# Replacements in a minibinder against an archaeal HxlR-type protein

The binder covered a stretch of helix, the neighbouring β-strands and a loop bearing both hydrophobic and charged side chains. This surface belonged to an HTH hxlR-type domain-containing protein from unclassified Theionarchaea.

Target sequence: MPKIKRELEYRFLYTLGLKGTIRILKFLKKHGKGQYKDLLELDLIVSTLNDRVRTLIKMGLISHNITLIEKREEWYTLTKKGKKVLNLVLKLEKVIKEQ

Starting minibinder, 93 residues: QAIRVSFLDALGERGFEPPADRLPTDEELDELRRLIAEELLRSGILTPEDLRRTTYVLNYQAAEDGSLNVIVENSATGEVVAEFAIPLRRRRQ

Computed backbone of the complex, before any changes:
Amino acid sequence: MPKIKRELEYRFLYTLGLKGTIRILKFLKKHGKGQYKDLLELDLIVSTLNDRVRTLIKMGLISHNITLIEKREEWYTLTKKGKKVLNLVLKLEKVIKEQ
Amino acid sequence: QAIRVSFLDALGERGFEPPADRLPTDEELDELRRLIAEELLRSGILTPEDLRRTTYVLNYQAAEDGSLNVIVENSATGEVVAEFAIPLRRRRQ
């Protein structure tokens, strides 16, 4: 976590505002799912991407999916909560940008 | 309807404590997959024929109590066949 965490009244808003967080959510909404390699193309360095994915899973906004037995495949999807949160963020963005 | 299965005792007996502060390694994920498959077979929720006939997918969701909810579903139909709650350590000792 960045050193400024102790001053935040709304920690979740700070977290949603971190570089890449909304970008990942938008990608998953648009494509339905994404593999880790797809997320690397969102202009995030590896350590940042890993932190964002971990945080999004812990917030319950994305799911990590892996095949149980067969050929190993992994991908990420939005949860129902993640879809709702992203929709609200987009509505907030629209309101803020209104003239 | 999904059947909830407590997995805590089985994981603890095998020493598996999934980390909360990082993504699991490939090795940790492979062990988790094996343990879950073994439990589903042992419990009778799935049969060996089910595993040969159908691809099943694990997904992880955060729960309000800080645990990870692990859902096993049929990849072709989306049917949830099992759900586990895996406790996460809140901080390192």

The binder's first strand paired, backbone to backbone, with the target from His64 to Leu68. Its second helix lay against target Ile66, Leu68, Ile69 and Arg72, and the preceding loop reached the target helix at Val53, Arg54 and Lys58. Every structure here, like every gain, loss or tie, was computed rather than measured. Each replacement was made in the binder, on the best design so far.

## Trial 1: Leu58→Tyr

Leu58, in the binder's first strand, shared a backbone hydrogen bond with target Ile66 and rested against Leu68. The prediction was that taking on Leu58→Tyr would cost binding. The variant could not be placed reliably on the target. An aromatic ring may have been too bulky beside the paired strands.

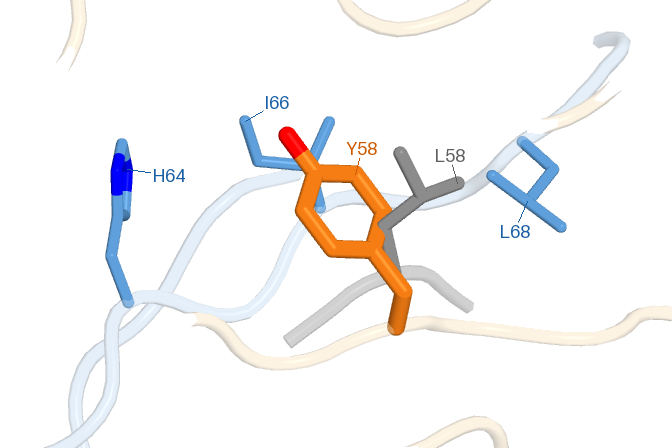
Leu58→Tyr, with the old side chain in gray, the new one in orange and target His64, Ile66 and Leu68 in blue. Each close-up shows one of several predicted models, with close polar atoms joined by dashes; the discussion ignores those that don't recur across predictions.

## Trial 2: Arg33→Leu

Arg33, in the binder's second helix, hydrogen-bonded to the backbone of target Thr67 and lay against Ile66 and the similarly charged Arg72. Binding of the Arg33→Leu variant was computed to be weaker than that of the starting design. No dependable arrangement of the complex emerged, possibly because this design relied on a hydrogen bond that leucine could not supply.

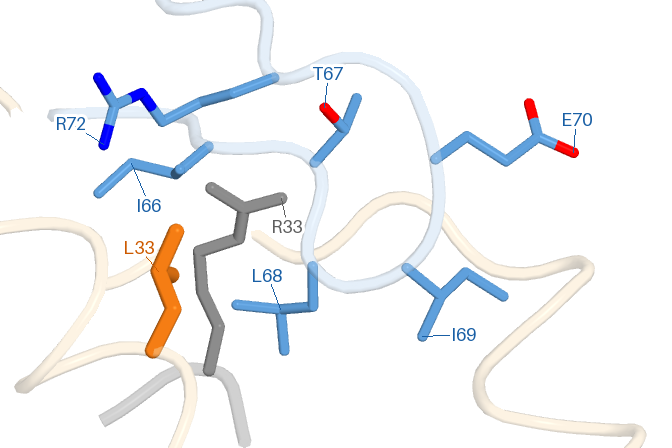
Arg33→Leu beside target Ile66 through Glu70 and Arg72.

## Trial 3: Asn59→Asp

Asn59, in the binder's first strand, only grazed target Ser63, His64 and Asn65. After Asn59→Asp, the predicted affinity was lower. The binder's position became uncertain. Such faint contacts did not explain the loss, though a charge partly shielded from water could have been costly.

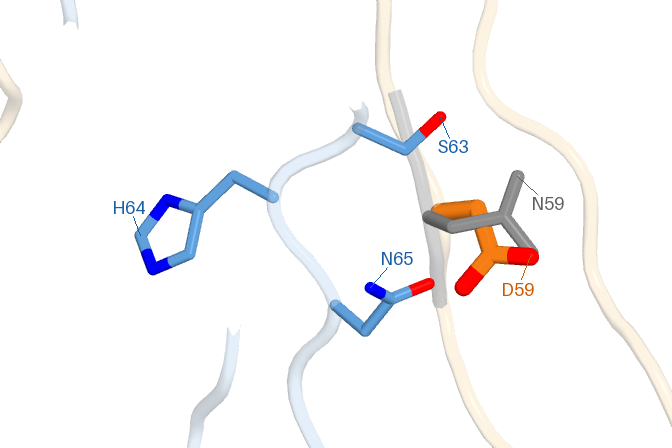
Asn59→Asp with target Ser63, His64 and Asn65.

## Trial 4: Tyr56→Val

Binder Tyr56 leaned on target Leu68 and shared a backbone hydrogen bond with it. Between the starting design and the Tyr56→Val variant, neither was predicted to bind better, and tyrosine stayed.

The binder shifted, however. Val56 paired with target Ile66 while touching Ile66 and Leu68, and binder Thr54 took over the backbone bond to Leu68. The bonds from binder Leu58 to target Ile66 and from binder Asp21 to target Arg54 disappeared. The strand apparently slid by two residues into a comparably good pairing.

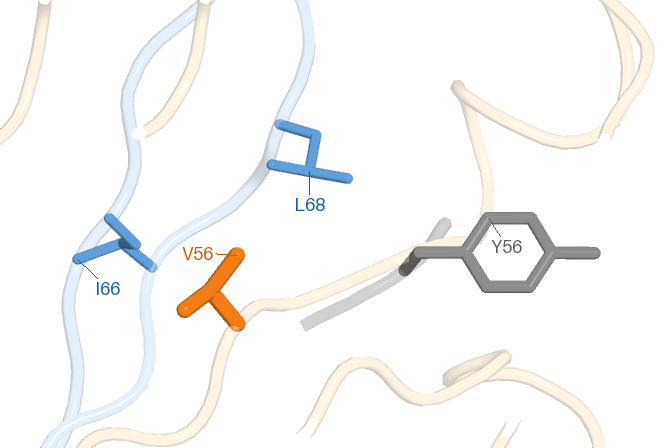
Tyr56→Val with target Ile66 and Leu68, the old binder superimposed on the new pose.

## Trial 5: Arg33→Tyr

This replacement put an aromatic ring where binder Arg33 met target Ile66, Arg72 and the Thr67 backbone. Arg33→Tyr was expected to lower affinity. The model gave no trustworthy placement. A rigid ring may have been unable to follow arginine's flexible path to the target backbone.

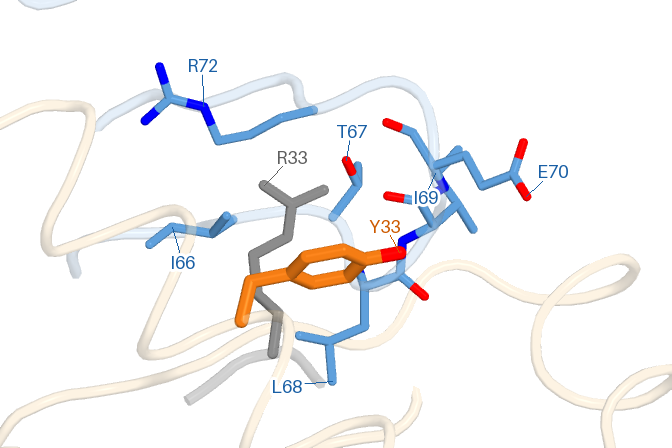
Arg33→Tyr near target Ile66 through Glu70 and Arg72.

## Trial 6: Arg33→Asp

Aspartate reversed the charge of binder Arg33, which sat close to target Arg72 while bonding to the Thr67 backbone. Were the binder to adopt Arg33→Asp, the modelled result would be a loss of binding. How the variant would sit remained unresolved. Any attraction to target Arg72 presumably failed to offset placing a short, charged group near hydrophobic Ile66.

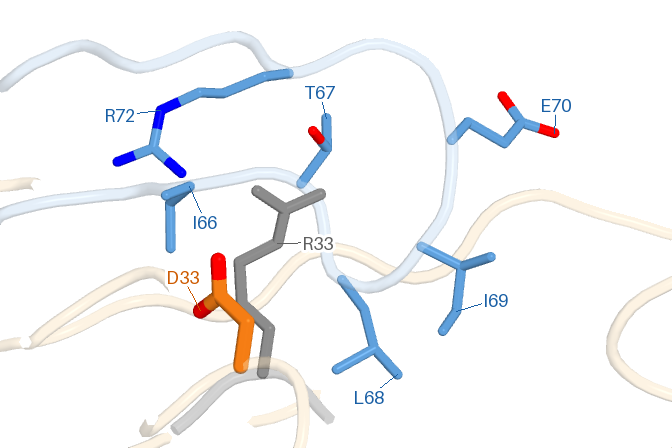
Arg33→Asp laid onto the earlier design's pose, with target Ile66 through Glu70 and Arg72.

## Trial 7: Arg22→Val

Arg22, in the binder loop before the second helix, made only glancing contact with target Arg54. The Arg22→Val variant's predicted binding was stronger than that of the starting design, and the replacement was carried forward.

Val22 itself merely brushed target Ile57. Next door, binder Asp21 exchanged a backbone hydrogen bond to target Arg54 for a salt bridge, while binder Leu58 lost contact with target Leu68. Removing a positive charge near target Arg54 and Lys58 may have eased repulsion and let the loop settle.

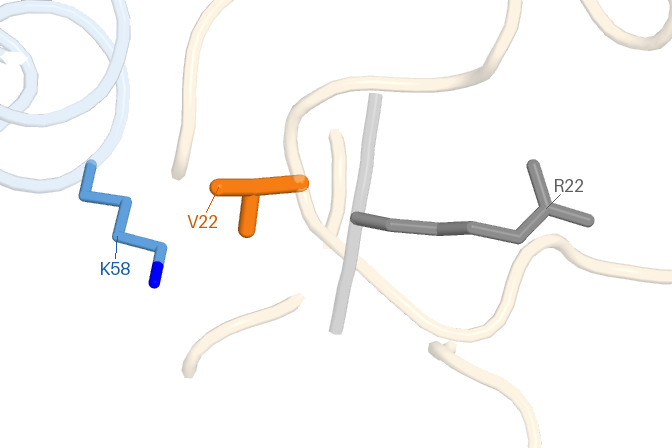
Arg22→Val with target Lys58, the old binder superimposed on the new pose.

## Trial 8: Arg33→Val

In the Val22 design, binder Arg33 touched target Ile66 and Leu68 and hydrogen-bonded to the Thr67 and Leu68 backbone. After Arg33→Val, the computed affinity was about the same, so arginine was retained.

Val33 kept both hydrophobic contacts, and binder Leu23 gained one with target Val53. Less repulsion from target Arg72 may have balanced the missing hydrogen bonds. Because the earlier replacements here lacked Val22, the tolerance could have reflected either valine's compact shape or a better anchored binder.

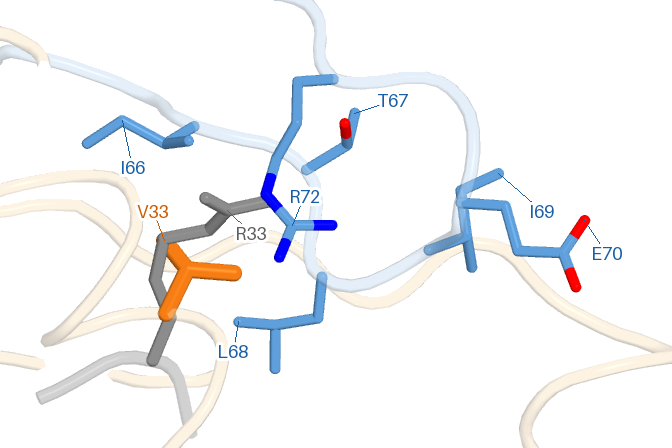
Arg33→Val facing target Ile66 through Glu70 and Arg72.

## Trial 9: Asp30→Glu

Asp30, in the binder's second helix, formed a salt bridge with target Arg72. Of the best design so far and the Asp30→Glu variant, the prediction favored neither, and aspartate remained. Glu30 preserved the bridge and also lay along target Arg72, which gained contacts with binder Asp26 and Leu29. Charge probably mattered more than length.

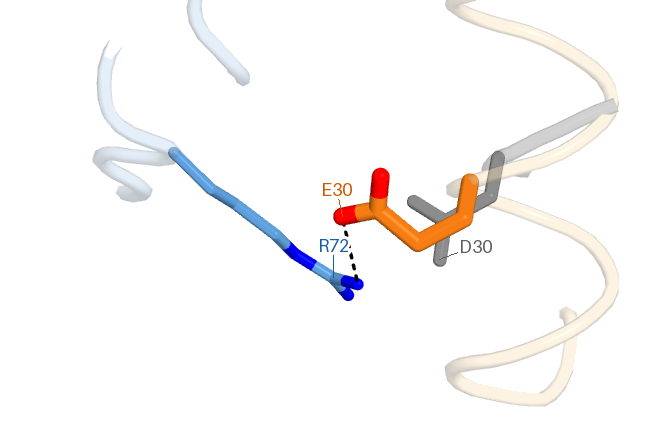
Asp30→Glu with target Arg72.

## Trial 10: Leu58→Val

Binder Leu58 now met target Ile66 through both its backbone and its side chain. Leu58→Val was expected to leave affinity essentially intact and was not adopted. Valine held those contacts and reached target Leu68, while binder Asn59 gained a hydrogen bond to target Asn65. A smaller aliphatic residue well suited to strands seemed sufficient.

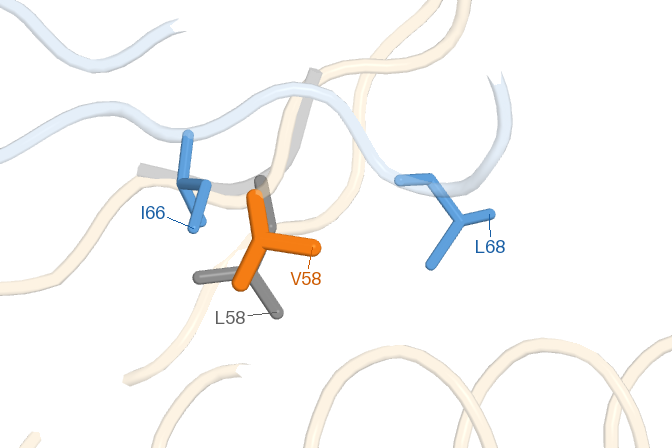
Leu58→Val beside target Ile66 and Leu68.

## Trial 11: Val57→Ile

Val57, in the binder's first strand, sat against target Asn65 and Trp75. Taking on Val57→Ile would, by the calculation, bring no real change in binding, so valine stayed. Isoleucine touched the same partners, suggesting that its extra carbon found nothing more to fill.

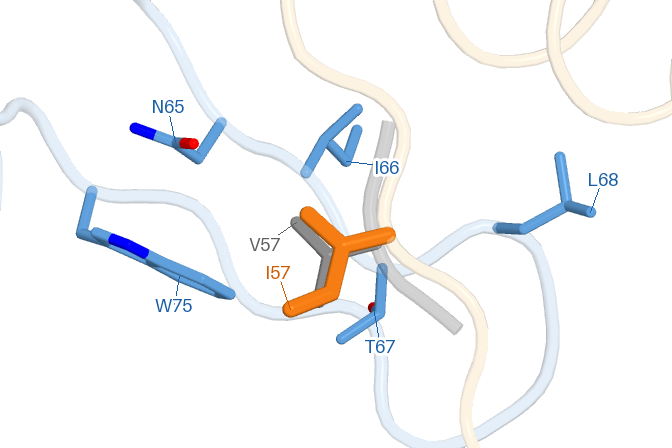
Val57→Ile with target Asn65 through Leu68 and Trp75.

## Trial 12: Ala37→Tyr

Ala37, in the binder's second helix, contacted target Leu68 and Ile69. Modelled binding of the Ala37→Tyr variant was on par with the best design so far, which kept alanine. Tyrosine met the same residues, and binder Thr55 gained contact with target Thr67. There appeared to be room for a ring but little reward for it.

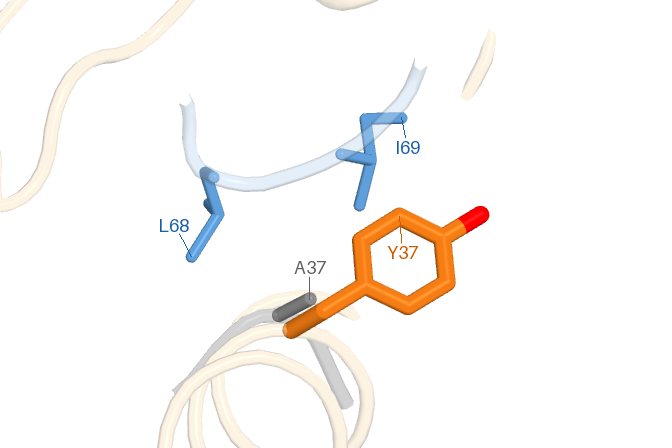
Ala37→Tyr near target Leu68 and Ile69.

## Trial 13: Leu23→Tyr

In the best design so far, binder loop residue Leu23 only skimmed target Arg54 and Ile57. After Leu23→Tyr, the predicted affinity was little changed, and leucine remained. Tyr23 nestled against target Val53, Arg54 and Ile57 and hydrogen-bonded to Tyr76. These richer contacts left the tie unexplained.

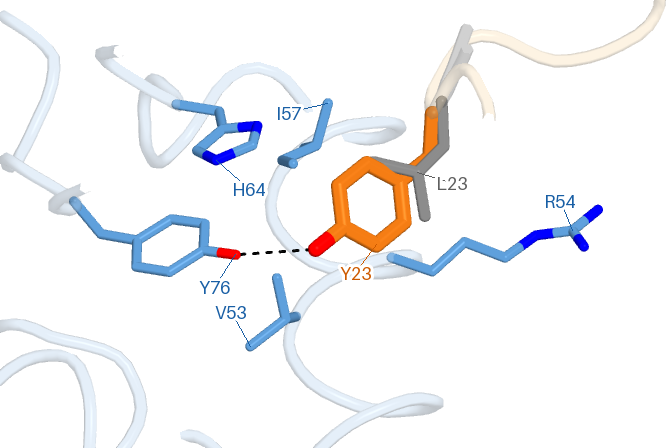
Leu23→Tyr with target Val53, Arg54, Ile57, His64 and Tyr76.

## Trial 14: Leu40→Ile

Leu40, in the binder's second helix, lay just within reach of target Leu68. Neither the best design so far nor the Leu40→Ile variant was computed to be the better binder, so the replacement was dropped. Ile40 was equally peripheral, which probably accounted for the tie, although binder Leu23 picked up contact with target Val53.

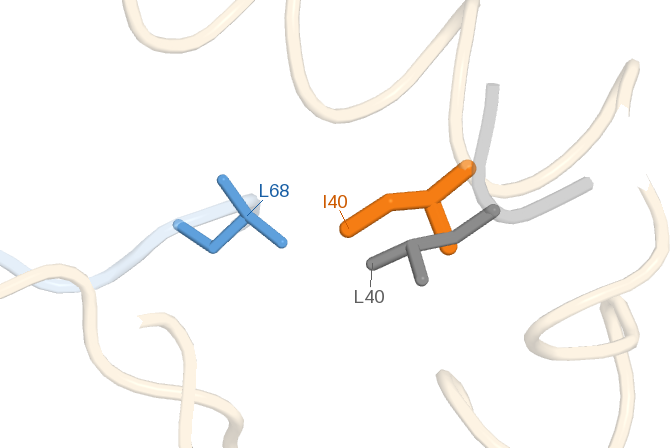
Leu40→Ile with target Leu68.

## Trial 15: Leu58→Tyr

This replacement returned, now alongside Val22, with binder Leu58 touching and backbone-bonded to target Ile66. Leu58→Tyr was expected to reduce affinity and was discarded.

This time the complex could be interpreted. Tyr58 kept the backbone bond and contacted target Ile66 and Leu68, while binder Val57 traded target Asn65 for Ile66 and Thr67. Together with valine's tolerance here, this suggested that the bulky ring disturbed the strand's fit.

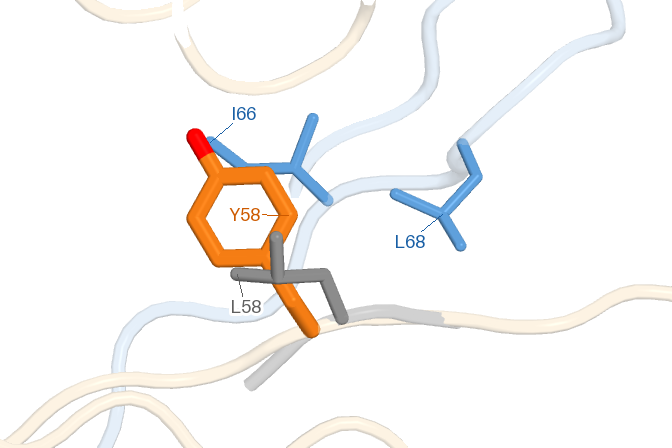
Leu58→Tyr beside target Ile66 and Leu68.

## Trial 16: Tyr60→Ile

Tyr60, in the binder's first strand, lay against target Ile57 and His64, with backbone pairing and a further hydrogen bond to His64. The prediction was that taking on Tyr60→Ile would greatly improve binding, and the replacement was carried forward.

Ile60 retained the backbone pairing and contact with target His64 but gave up the other interactions. Binder Leu29 now reached target His64, binder Leu58 regained target Leu68, and binder Asn59 hydrogen-bonded to target Asn65, though it and binder Val57 no longer rested against that residue. A compact, β-branched side chain may have let both strand and helix seat more snugly.

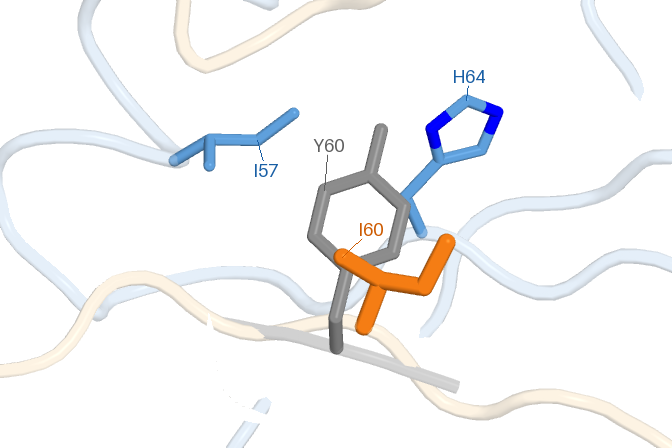
Tyr60→Ile with target Ile57 and His64.

## Trial 17: Tyr56→Phe

With Val22 and Ile60 in place, binder Tyr56 still touched target Leu68 and paired with its backbone. The Tyr56→Phe variant's computed binding roughly matched the best design so far, which kept tyrosine. Phenylalanine preserved both interactions, implying that the hydroxyl contributed little.

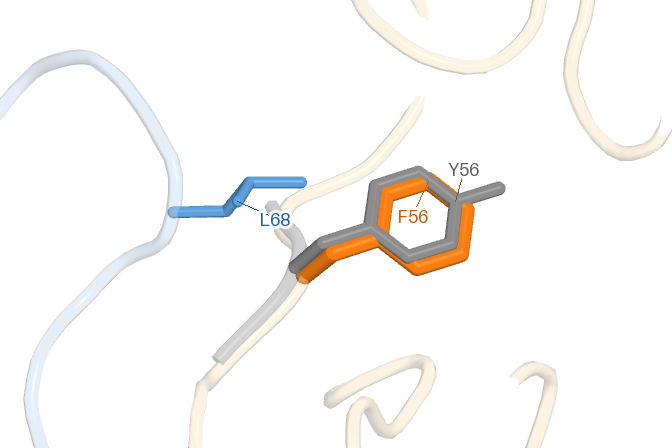
Tyr56→Phe with target Leu68.

## Trial 18: Pro48→Glu

Pro48, in the binder's third helix, had no lasting contact with the target. After Pro48→Glu, the expected affinity was about the same, and proline stayed. Glutamate found no consistent partner either, probably lying too far away for its charge to matter.

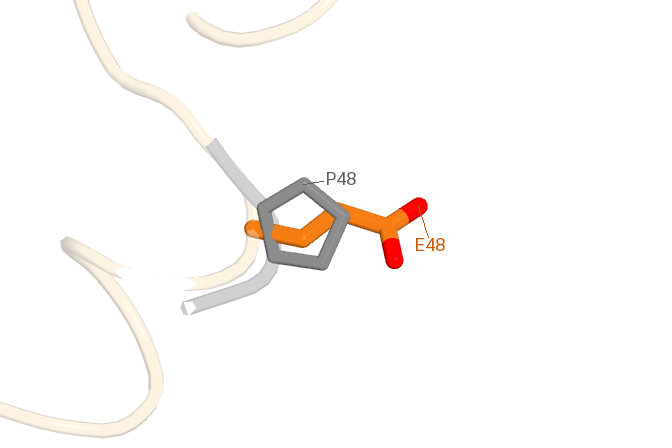
Pro48→Glu, with no target residue near enough to draw.

## Trial 19: Pro87→Glu

Pro87, in a loop near the binder's C-terminus, made no persistent contact with the target. Between the best design so far and the Pro87→Glu variant, neither was predicted to bind better, and proline was retained. Glu87 also stayed clear of the interface, the likely reason for the tie.

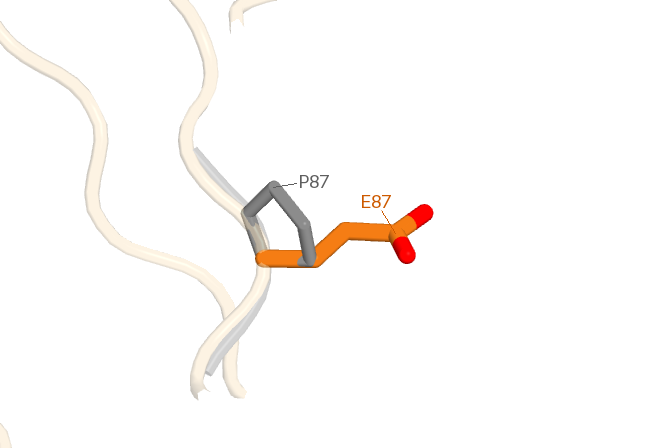
Pro87→Glu, with no target residue close enough to show.

## The final design

The best design overall carried Arg22→Val + Tyr60→Ile. It was predicted to bind far better than the starting design, with a confidently modelled interface.

Final sequence: QAIRVSFLDALGERGFEPPADVLPTDEELDELRRLIAEELLRSGILTPEDLRRTTYVLNIQAAEDGSLNVIVENSATGEVVAEFAIPLRRRRQ

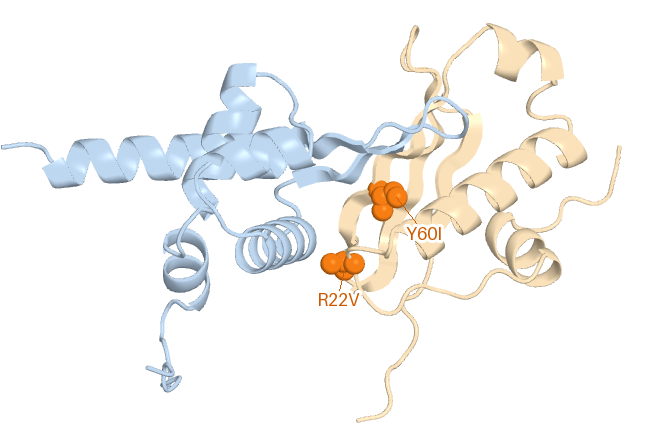
The final complex, with the target in pale blue, the binder in pale orange and the side chains from Arg22→Val + Tyr60→Ile as orange spheres.

## What the predictions favored

The modelled interface centred on binder positions 56, 58 and 60, paired with the backbone of target Leu68, Ile66 and His64. The predictions favored aliphatic side chains over tyrosine at the latter two: leucine or valine at 58, and especially isoleucine at 60. Tyrosine or phenylalanine at 56 preserved the pairing, whereas valine shifted it without a clear penalty. At 57, valine or isoleucine suited target Trp75.

On the binder's second helix, Leu29, Ile36 and Ala37 covered target His64, Ile66, Leu68 and Ile69. Binder Asp26 and either acidic residue at 30 complemented target Arg72. Arginine at 33 supplied hydrogen bonds to the target backbone, and only valine, tried with Val22 present, matched it. Facing the positively charged target helix, the favored binder loop combined Asp21, bridged to target Arg54, with a small hydrophobic Val22, which finally rested against target Arg54, Ile57 and Lys58.

Extra bulk at binder positions 23 and 37 and the peripheral replacements at 40, 48 and 87 brought no predicted gain. The predictions argued against arginine at 22, tyrosine at 58 or 60 and, at least in the starting design, aspartate at 59 or leucine, tyrosine or aspartate at 33.